# Minibinder substitutions against a Cyanophyceae PIN domain protein

The target is a predicted nucleic acid-binding protein from Cyanophyceae that contains a PIN domain.

Target sequence: MRVIIDTNILISAAVADGKPEKVINFIISHADYDWIVSQEILDEYREVLQRKKLKLRDTKKAEWLTLIENSTKLIEVNVNVDFTRDPKDAKFIALARVSEADFLITGDRDFEEMIELEQTVIILVSLFYDLFTGEGEYE

Starting binder sequence: HRRLEQLLELMEQVSVRFKDPEMKEIFREIIEKAEKLLDEEDFEELEKFTEEKIEEAKKMKPKTKTARRQVKKIIIHLKSMLRHVRKVLAQ

Co-folded model of the target and the binder:
Amino acid sequence: MRVIIDTNILISAAVADGKPEKVINFIISHADYDWIVSQEILDEYREVLQRKKLKLRDTKKAEWLTLIENSTKLIEVNVNVDFTRDPKDAKFIALARVSEADFLITGDRDFEEMIELEQTVIILVSLFYDLFTGEGEYE
Amino acid sequence: HRRLEQLLELMEQVSVRFKDPEMKEIFREIIEKAEKLLDEEDFEELEKFTEEKIEEAKKMKPKTKTARRQVKKIIIHLKSMLRHVRKVLAQ
Repeated sequence: MRVIIDTNILISAAVADGKPEKVINFIISHADYDWIVSQEILDEYREVLQRKKLKLRDTKKAEWLTLIENSTKLIEVNVNVDFTRDPKDAKFIALARVSEADFLITGDRDFEEMIELEQTVIILVSLFYDLFTGEGEYE
Repeated sequence: HRRLEQLLELMEQVSVRFKDPEMKEIFREIIEKAEKLLDEEDFEELEKFTEEKIEEAKKMKPKTKTARRQVKKIIIHLKSMLRHVRKVLAQ
């Protein structure tokens, strides 16, 4: 399965132990899942992890930066998506369309409710955790 | 059984997006039978049905990349359903 991770899920995973962190660890540890990115999304991941307001220790920041470099699959995106409702989401929609992604994992209920993709199911990180990650790690 | 309802709703959303018409129909038929067994609260039969469908899916030899990817998705969702049915049966 090809999965796209919303940048806010990455931030949440980096700053605290919780469902976002556990979902990312599940995805990178299971061969059935590919964590896909575009160059624009990868650049955003790098930028947000280095924000001083997150108060990440240098070792934690380095671990997450190394994790995204080693664990993501880069997909070339040569299309522009005009998304007038929320321009910040256009890069995720563009990647989803080009890659035929199976899931876009988000923490934003408005994103999940307001956008329907032809090929991709938008799913809340909490629901993905509850449905797919519960066996073997948390029993 | 709320997790089973949520999973079946998700599986239906996934099935609508299937491109291979044979795989789409197979998944739809699985979902319809599973929904019926869940409505009847026949969790023992739902477990047996789910186990059987996982083994059937593993034996499939679809010819296209698309169909092979879609069989993998069916198996992943069925494995999730089996875990949740077994949790219900363990209560």

All structures and changes in binding described here come from calculation, not experiment.

## V to M at position 14, R to L at 17, K to L at 87

The starting binder is the first template. Its V14 touches target F103, R17 lies along E118 to V121 and hydrogen-bonds to the L117 and T120 backbone, and K87 grazes G134 and E135.

The candidate is predicted to bind worse. M14 adds target D102 and V121 and L87 reaches Y138, but L17 cannot make arginine's hydrogen bonds, a likely cost.

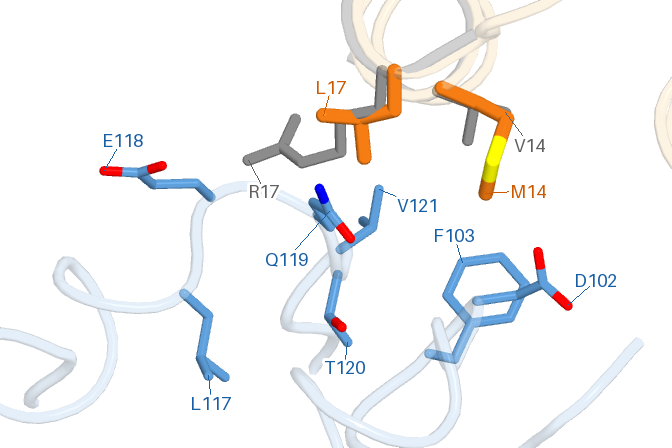
Binder R to L at 17 and V to M at 14 near target F103 and L117 to V121, with old side chains gray, new ones orange and target residues blue. The close-ups each come from a single predicted structure, whose polar contacts are dashed; the text goes by what most predictions agree on, which may be fewer bonds.

## V to F at position 14, R to Q at 17, R to L at 83

Binder V14 and R17 again start against target F103 and the L117 to V121 stretch, while R83 hydrogen-bonds to the F132 backbone.

The modelled interface deteriorates sharply. F14 adds target D102 and V121, Q17 keeps only E118 and Q119, and L83 touches G134. Losing both arginines' backbone bonds may outweigh the added packing.

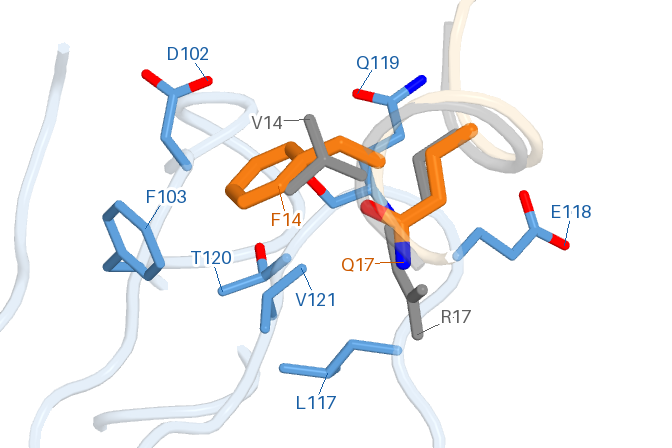
Binder R to Q at 17 and V to F at 14 near target F103 and L117 to V121.

## L to W at position 10, V to P at 14, K to L at 87

Binder L10 nestles against target F103, I123 and F132, V14 shares F103, and K87 brushes G134 and E135.

The calculation strongly disfavors this candidate and finds no reliable placement for it. Tryptophan may crowd the hydrophobic patch, and proline may disrupt helix 1.

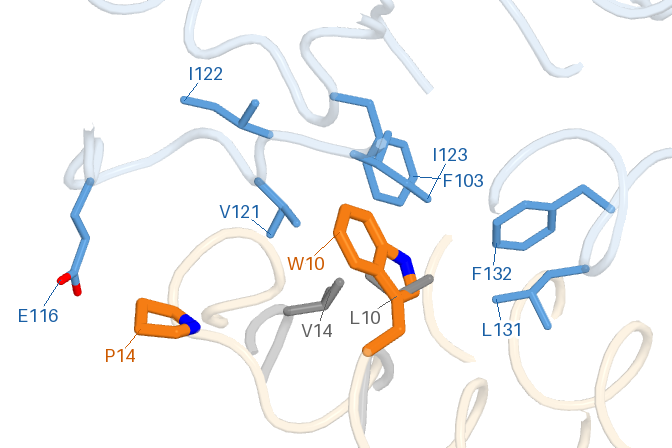
Binder L to W at 10 and V to P at 14, overlaid on the template's pose near target F103, I123 and F132.

## E to Q at position 51, S to H at 80, M to L at 81

Binder S80, in helix 4, touches target F132 and hydrogen-bonds to the L131 backbone. E51 and M81 have no lasting target contact.

The modelled interface improves, and this candidate becomes the template. H80 keeps target F132 and hydrogen-bonds to Y33, while binder L7, H77 and H84 gain packing. Histidine's longer reach plausibly helps, though Q51 and L81 could contribute indirectly.

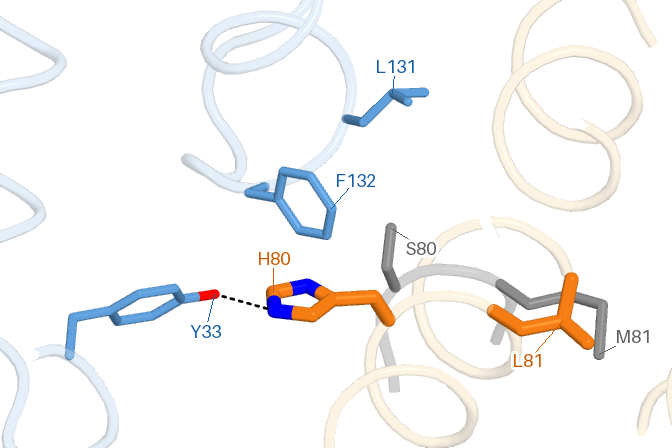
Binder S to H at 80 and M to L at 81 near target Y33, L131 and F132.

## L to V at position 10, R to L at 17, H to M at 84

Binder L10 contacts target F103, I123, L131 and F132, and R17 holds the L117 and T120 backbone. H84 touches and hydrogen-bonds to L131 and Y138.

Predicted binding is much worse. V10 loses target I123 and F132, and L17 and M84 lose the hydrogen bonds. Any of these losses could matter.

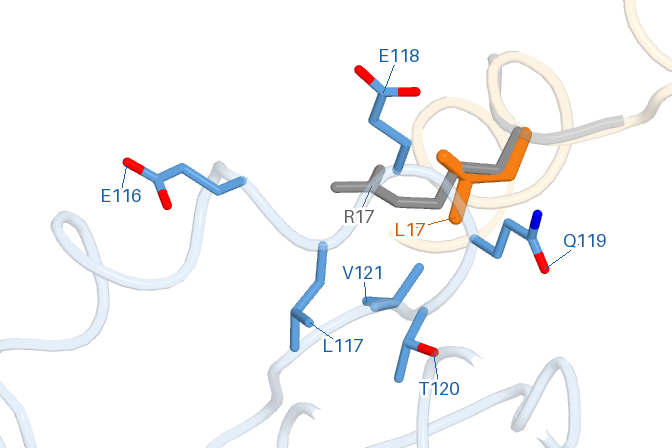
Binder R to L at 17 beside target E116 to V121.

## R to V at position 83, K to I at 87

Binder R83 hydrogen-bonds to the target's L131 backbone, and K87 to Y138 and the G134 backbone.

This pair is heavily disfavored by the calculation, which yields no dependable complex. Short, branched side chains cannot supply those bonds and may also weaken helix 4.

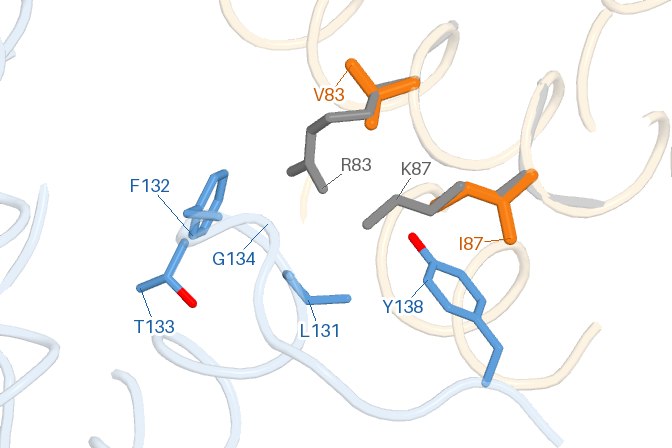
Binder R to V at 83 and K to I at 87, overlaid on the template's pose near target L131, G134 and Y138.

## L to K at position 10, I to E at 76

Binder L10 occupies the target's hydrophobic patch around F103, and I76 rests against M1 and D32.

The candidate is predicted to bind far worse, with its position uncertain. K10 would put a charge among nonpolar residues, and E76 may repel target D32.

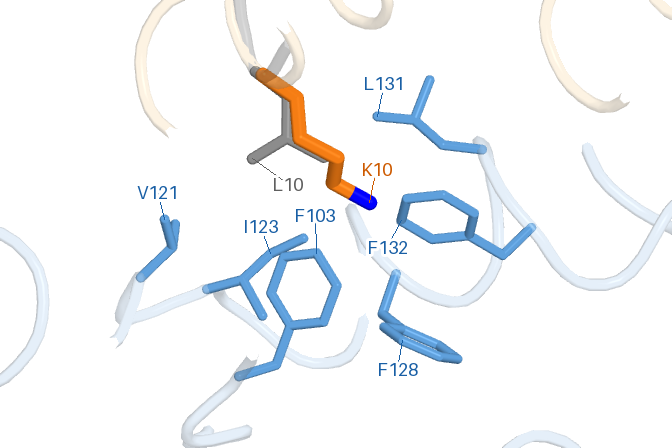
Binder L to K at 10, overlaid on the template's pose near target F103, I123, L131 and F132.

## Q to E at position 6, H to Y at 80

Binder Q6 touches target L127, while H80 meets F132 and hydrogen-bonds to Y33.

The modelled interface deteriorates greatly, and no convincing arrangement emerges. Tyrosine may be too large for histidine's site, or the charge of E6 may be unwelcome beside target L127.

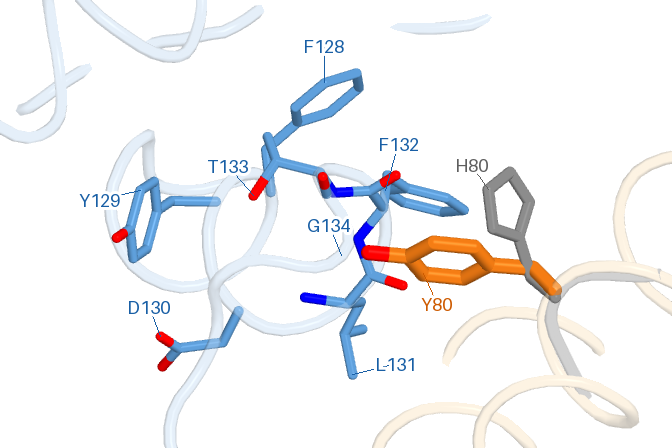
Binder H to Y at 80, overlaid on the template's pose near target F128 to G134.

## V to L at position 14, R to L at 17, R to Y at 69

Binder V14 contacts target F103, R17 bonds to the L117 and T120 backbone, and R69 forms a salt bridge with E100.

The calculation disfavors the candidate by a wide margin. L14 adds target V121 and Y69 hydrogen-bonds to D102, but the salt bridge and backbone bonds disappear, and binder L10 loses I123. Replacing R17 is again a suspect.

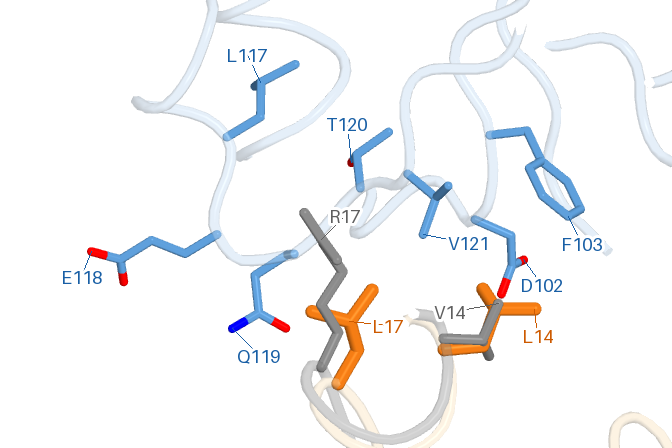
Binder R to L at 17 and V to L at 14 near target F103 and L117 to V121.

## L to M at position 7, K to E at 19, K to D at 73

Binder L7 lies against target L131 and F132. K19 and K73 form salt bridges with E100 and D102, respectively.

Binding is predicted to be far worse. The binder shifts to another pose, with E19 and D73 disengaged and M7 just skimming target E135. Repulsion from the target's acidic loop is a likely cause.

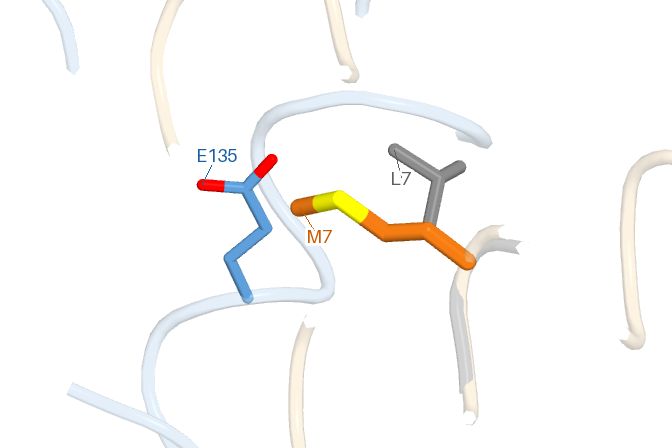
Binder L to M at 7 near target E135, with the template overlaid on the new pose.

## L to M at position 7, E to K at 32

Binder L7 touches target L131 and F132, while binder E32, in helix 2, makes no regular target contact.

This candidate is predicted to bind better and becomes the template. M7 keeps both partners, and binder R3 gains L131 as H77 loses F103. Flexible methionine may fit better, or K32 may suit the acidic target from a distance, but the contacts do not decide this. The result also points to the charge reversals as the previous candidate's problem.

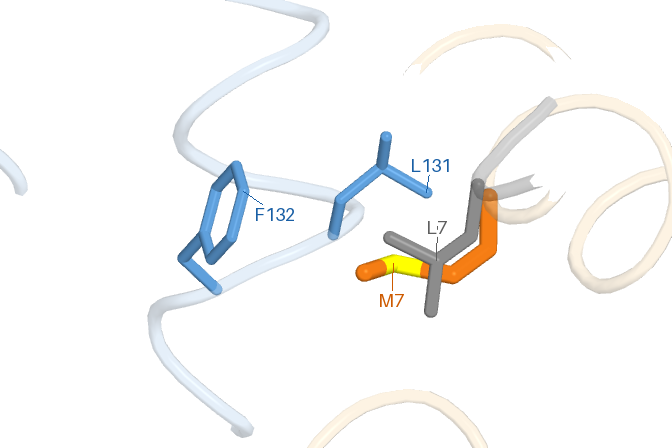
Binder L to M at 7 against target L131 and F132.

## L to I at position 10, V to A at 14

Binder L10 and V14 share target F103, with L10 also reaching I123, L131 and F132.

The calculation strongly disfavors the pair, leaving the binding mode unresolved. Isoleucine branches closer to the backbone and alanine is smaller, so together they may cover the patch poorly.

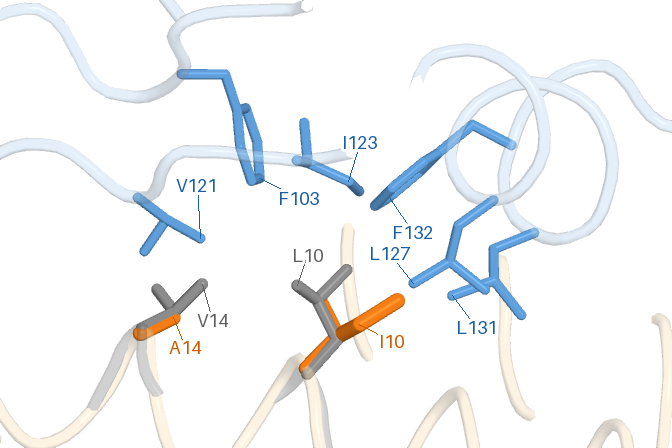
Binder L to I at 10 and V to A at 14, overlaid on the template's pose near target F103, I123 and F132.

## R to L at position 3, S to M at 15, H to L at 77

Binder R3 contacts target D130 and L131, H77 contacts M1 and F132, and S15 has no consistent target partner.

The modelled interface improves, making this the new template. L3 touches target D130 and Y138, L77 keeps M1 and F132, and binder Q13 gains V121, while M15 stays off the interface. Leucine plausibly suits the nonpolar neighbors of position 77, although no substitution is isolated.

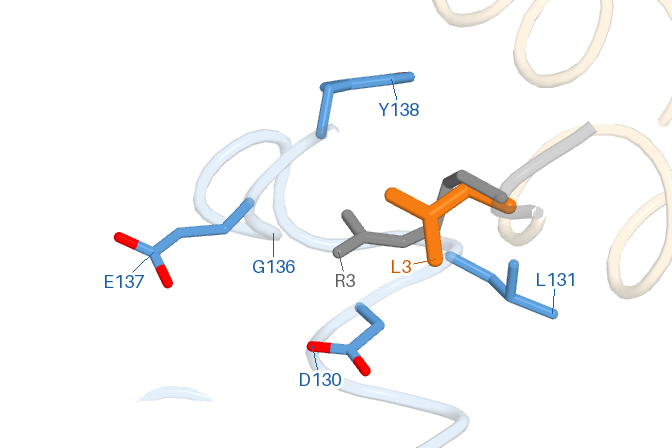
Binder R to L at 3 near target D130, L131 and Y138.

## L to M at position 3, R to D at 69, K to L at 87

Binder L3 touches target D130 and Y138, and R69 pairs with E100. K87 leans on Y138 and hydrogen-bonds to the G134 backbone.

Predicted binding is essentially unchanged, and the template stays. M3 trades target Y138 for L131, D69 disengages, and L87 meets E135 and G136. Binder H84 loses Y138, but H80 gains it and R83 bonds to the G134 and E135 backbone, perhaps compensating.

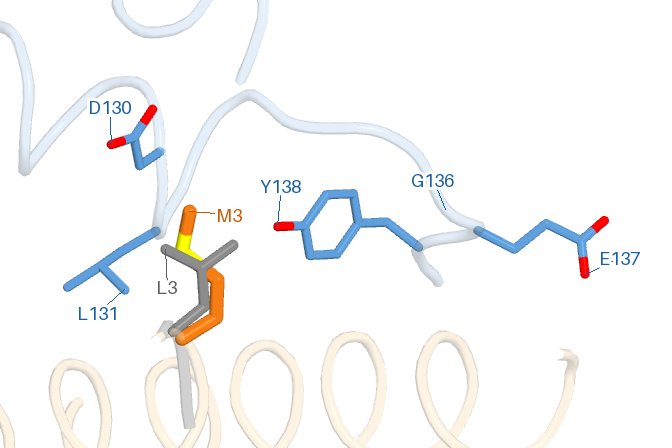
Binder L to M at 3 near target D130, L131 and Y138.

## L to F at position 10, K to R at 73

Binder L10 fills the patch around target F103 and I123. K73 touches M1 and forms a salt bridge with D102.

The candidate is predicted to bind much worse. R73 preserves lysine's contacts and F10 adds target V121, but binder V14 loses F103 and R17 loses packing against T120. The larger ring may push helix 1 out of place.

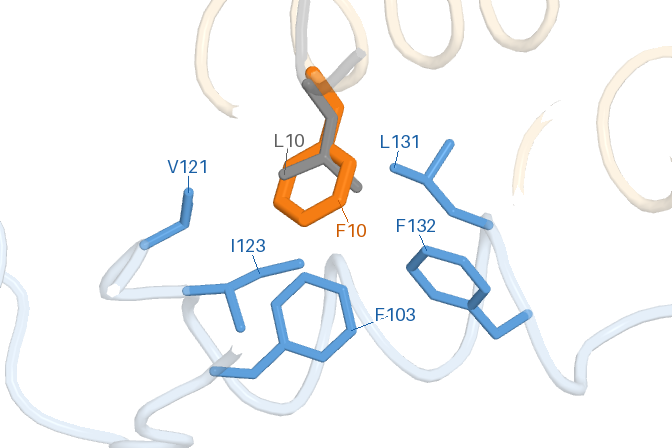
Binder L to F at 10 among target F103, V121, I123, L131 and F132.

## H to F at position 84, Q to E at 91

Binder H84 contacts and hydrogen-bonds to target Y138 and the L131 backbone. Q91 only brushes Y138 and E139.

The calculation disfavors this candidate. F84 retains only its packing against target L131, and E91 makes no lasting contact. The loss of histidine's polar ring nitrogens probably matters, though E91 could also repel target E139.

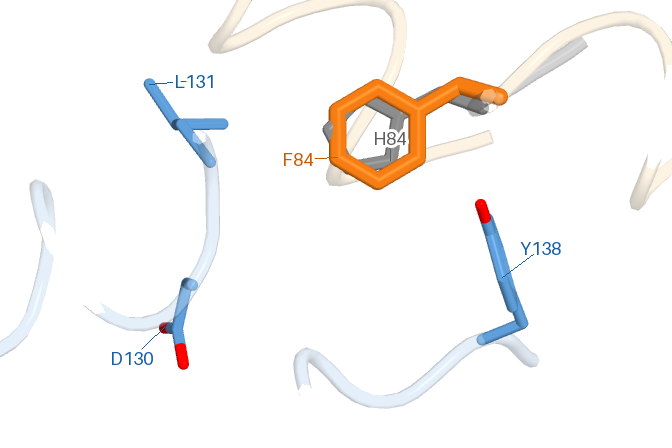
Binder H to F at 84 near target D130, L131 and Y138.

## The best design and what the target favors

The best design is the template that introduced L3, M15 and L77, and it also carries M7, K32, Q51, H80 and L81. It is predicted to bind far better than the start, with a confidently modelled interface.

Final binder sequence: HRLLEQMLELMEQVMVRFKDPEMKEIFREIIKKAEKLLDEEDFEELEKFTQEKIEEAKKMKPKTKTARRQVKKIIILLKHLLRHVRKVLAQ

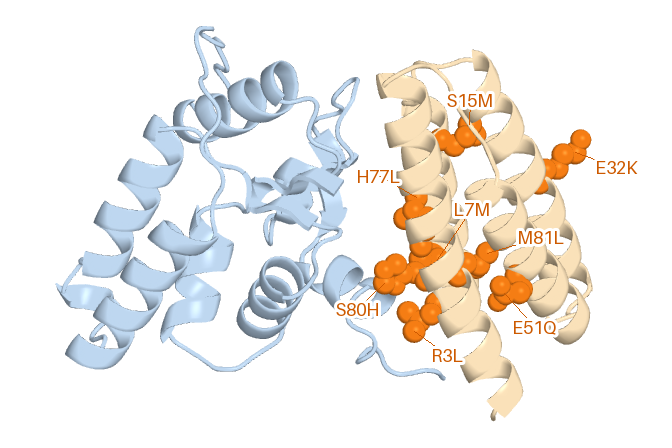
The final complex, with the target pale blue, the binder pale orange and side chains that differ from the start as orange spheres.

The predictions favor medium-sized nonpolar side chains on binder helices 1 and 4: M7, L10, V14, I76 and L77 cover target M1, F103, I123, L131 and F132. Position 10 looks especially selective, since every candidate replacing its leucine fares far worse, although always alongside other substitutions.

Around this patch, the calculations favor polar binder residues: R17 for the target's L117 and T120 backbone, H80 for Y33, R83 for the L131 backbone, H84 for L131 and Y138, and a positive K73 facing D102. Binder positions 3, 69 and 87 appear more tolerant. The predictions argue against charge or bulky rings at position 10, acidic residues at 19 and 73 together, and giving up the hydrogen bonds of R17 or H84 for nonpolar packing.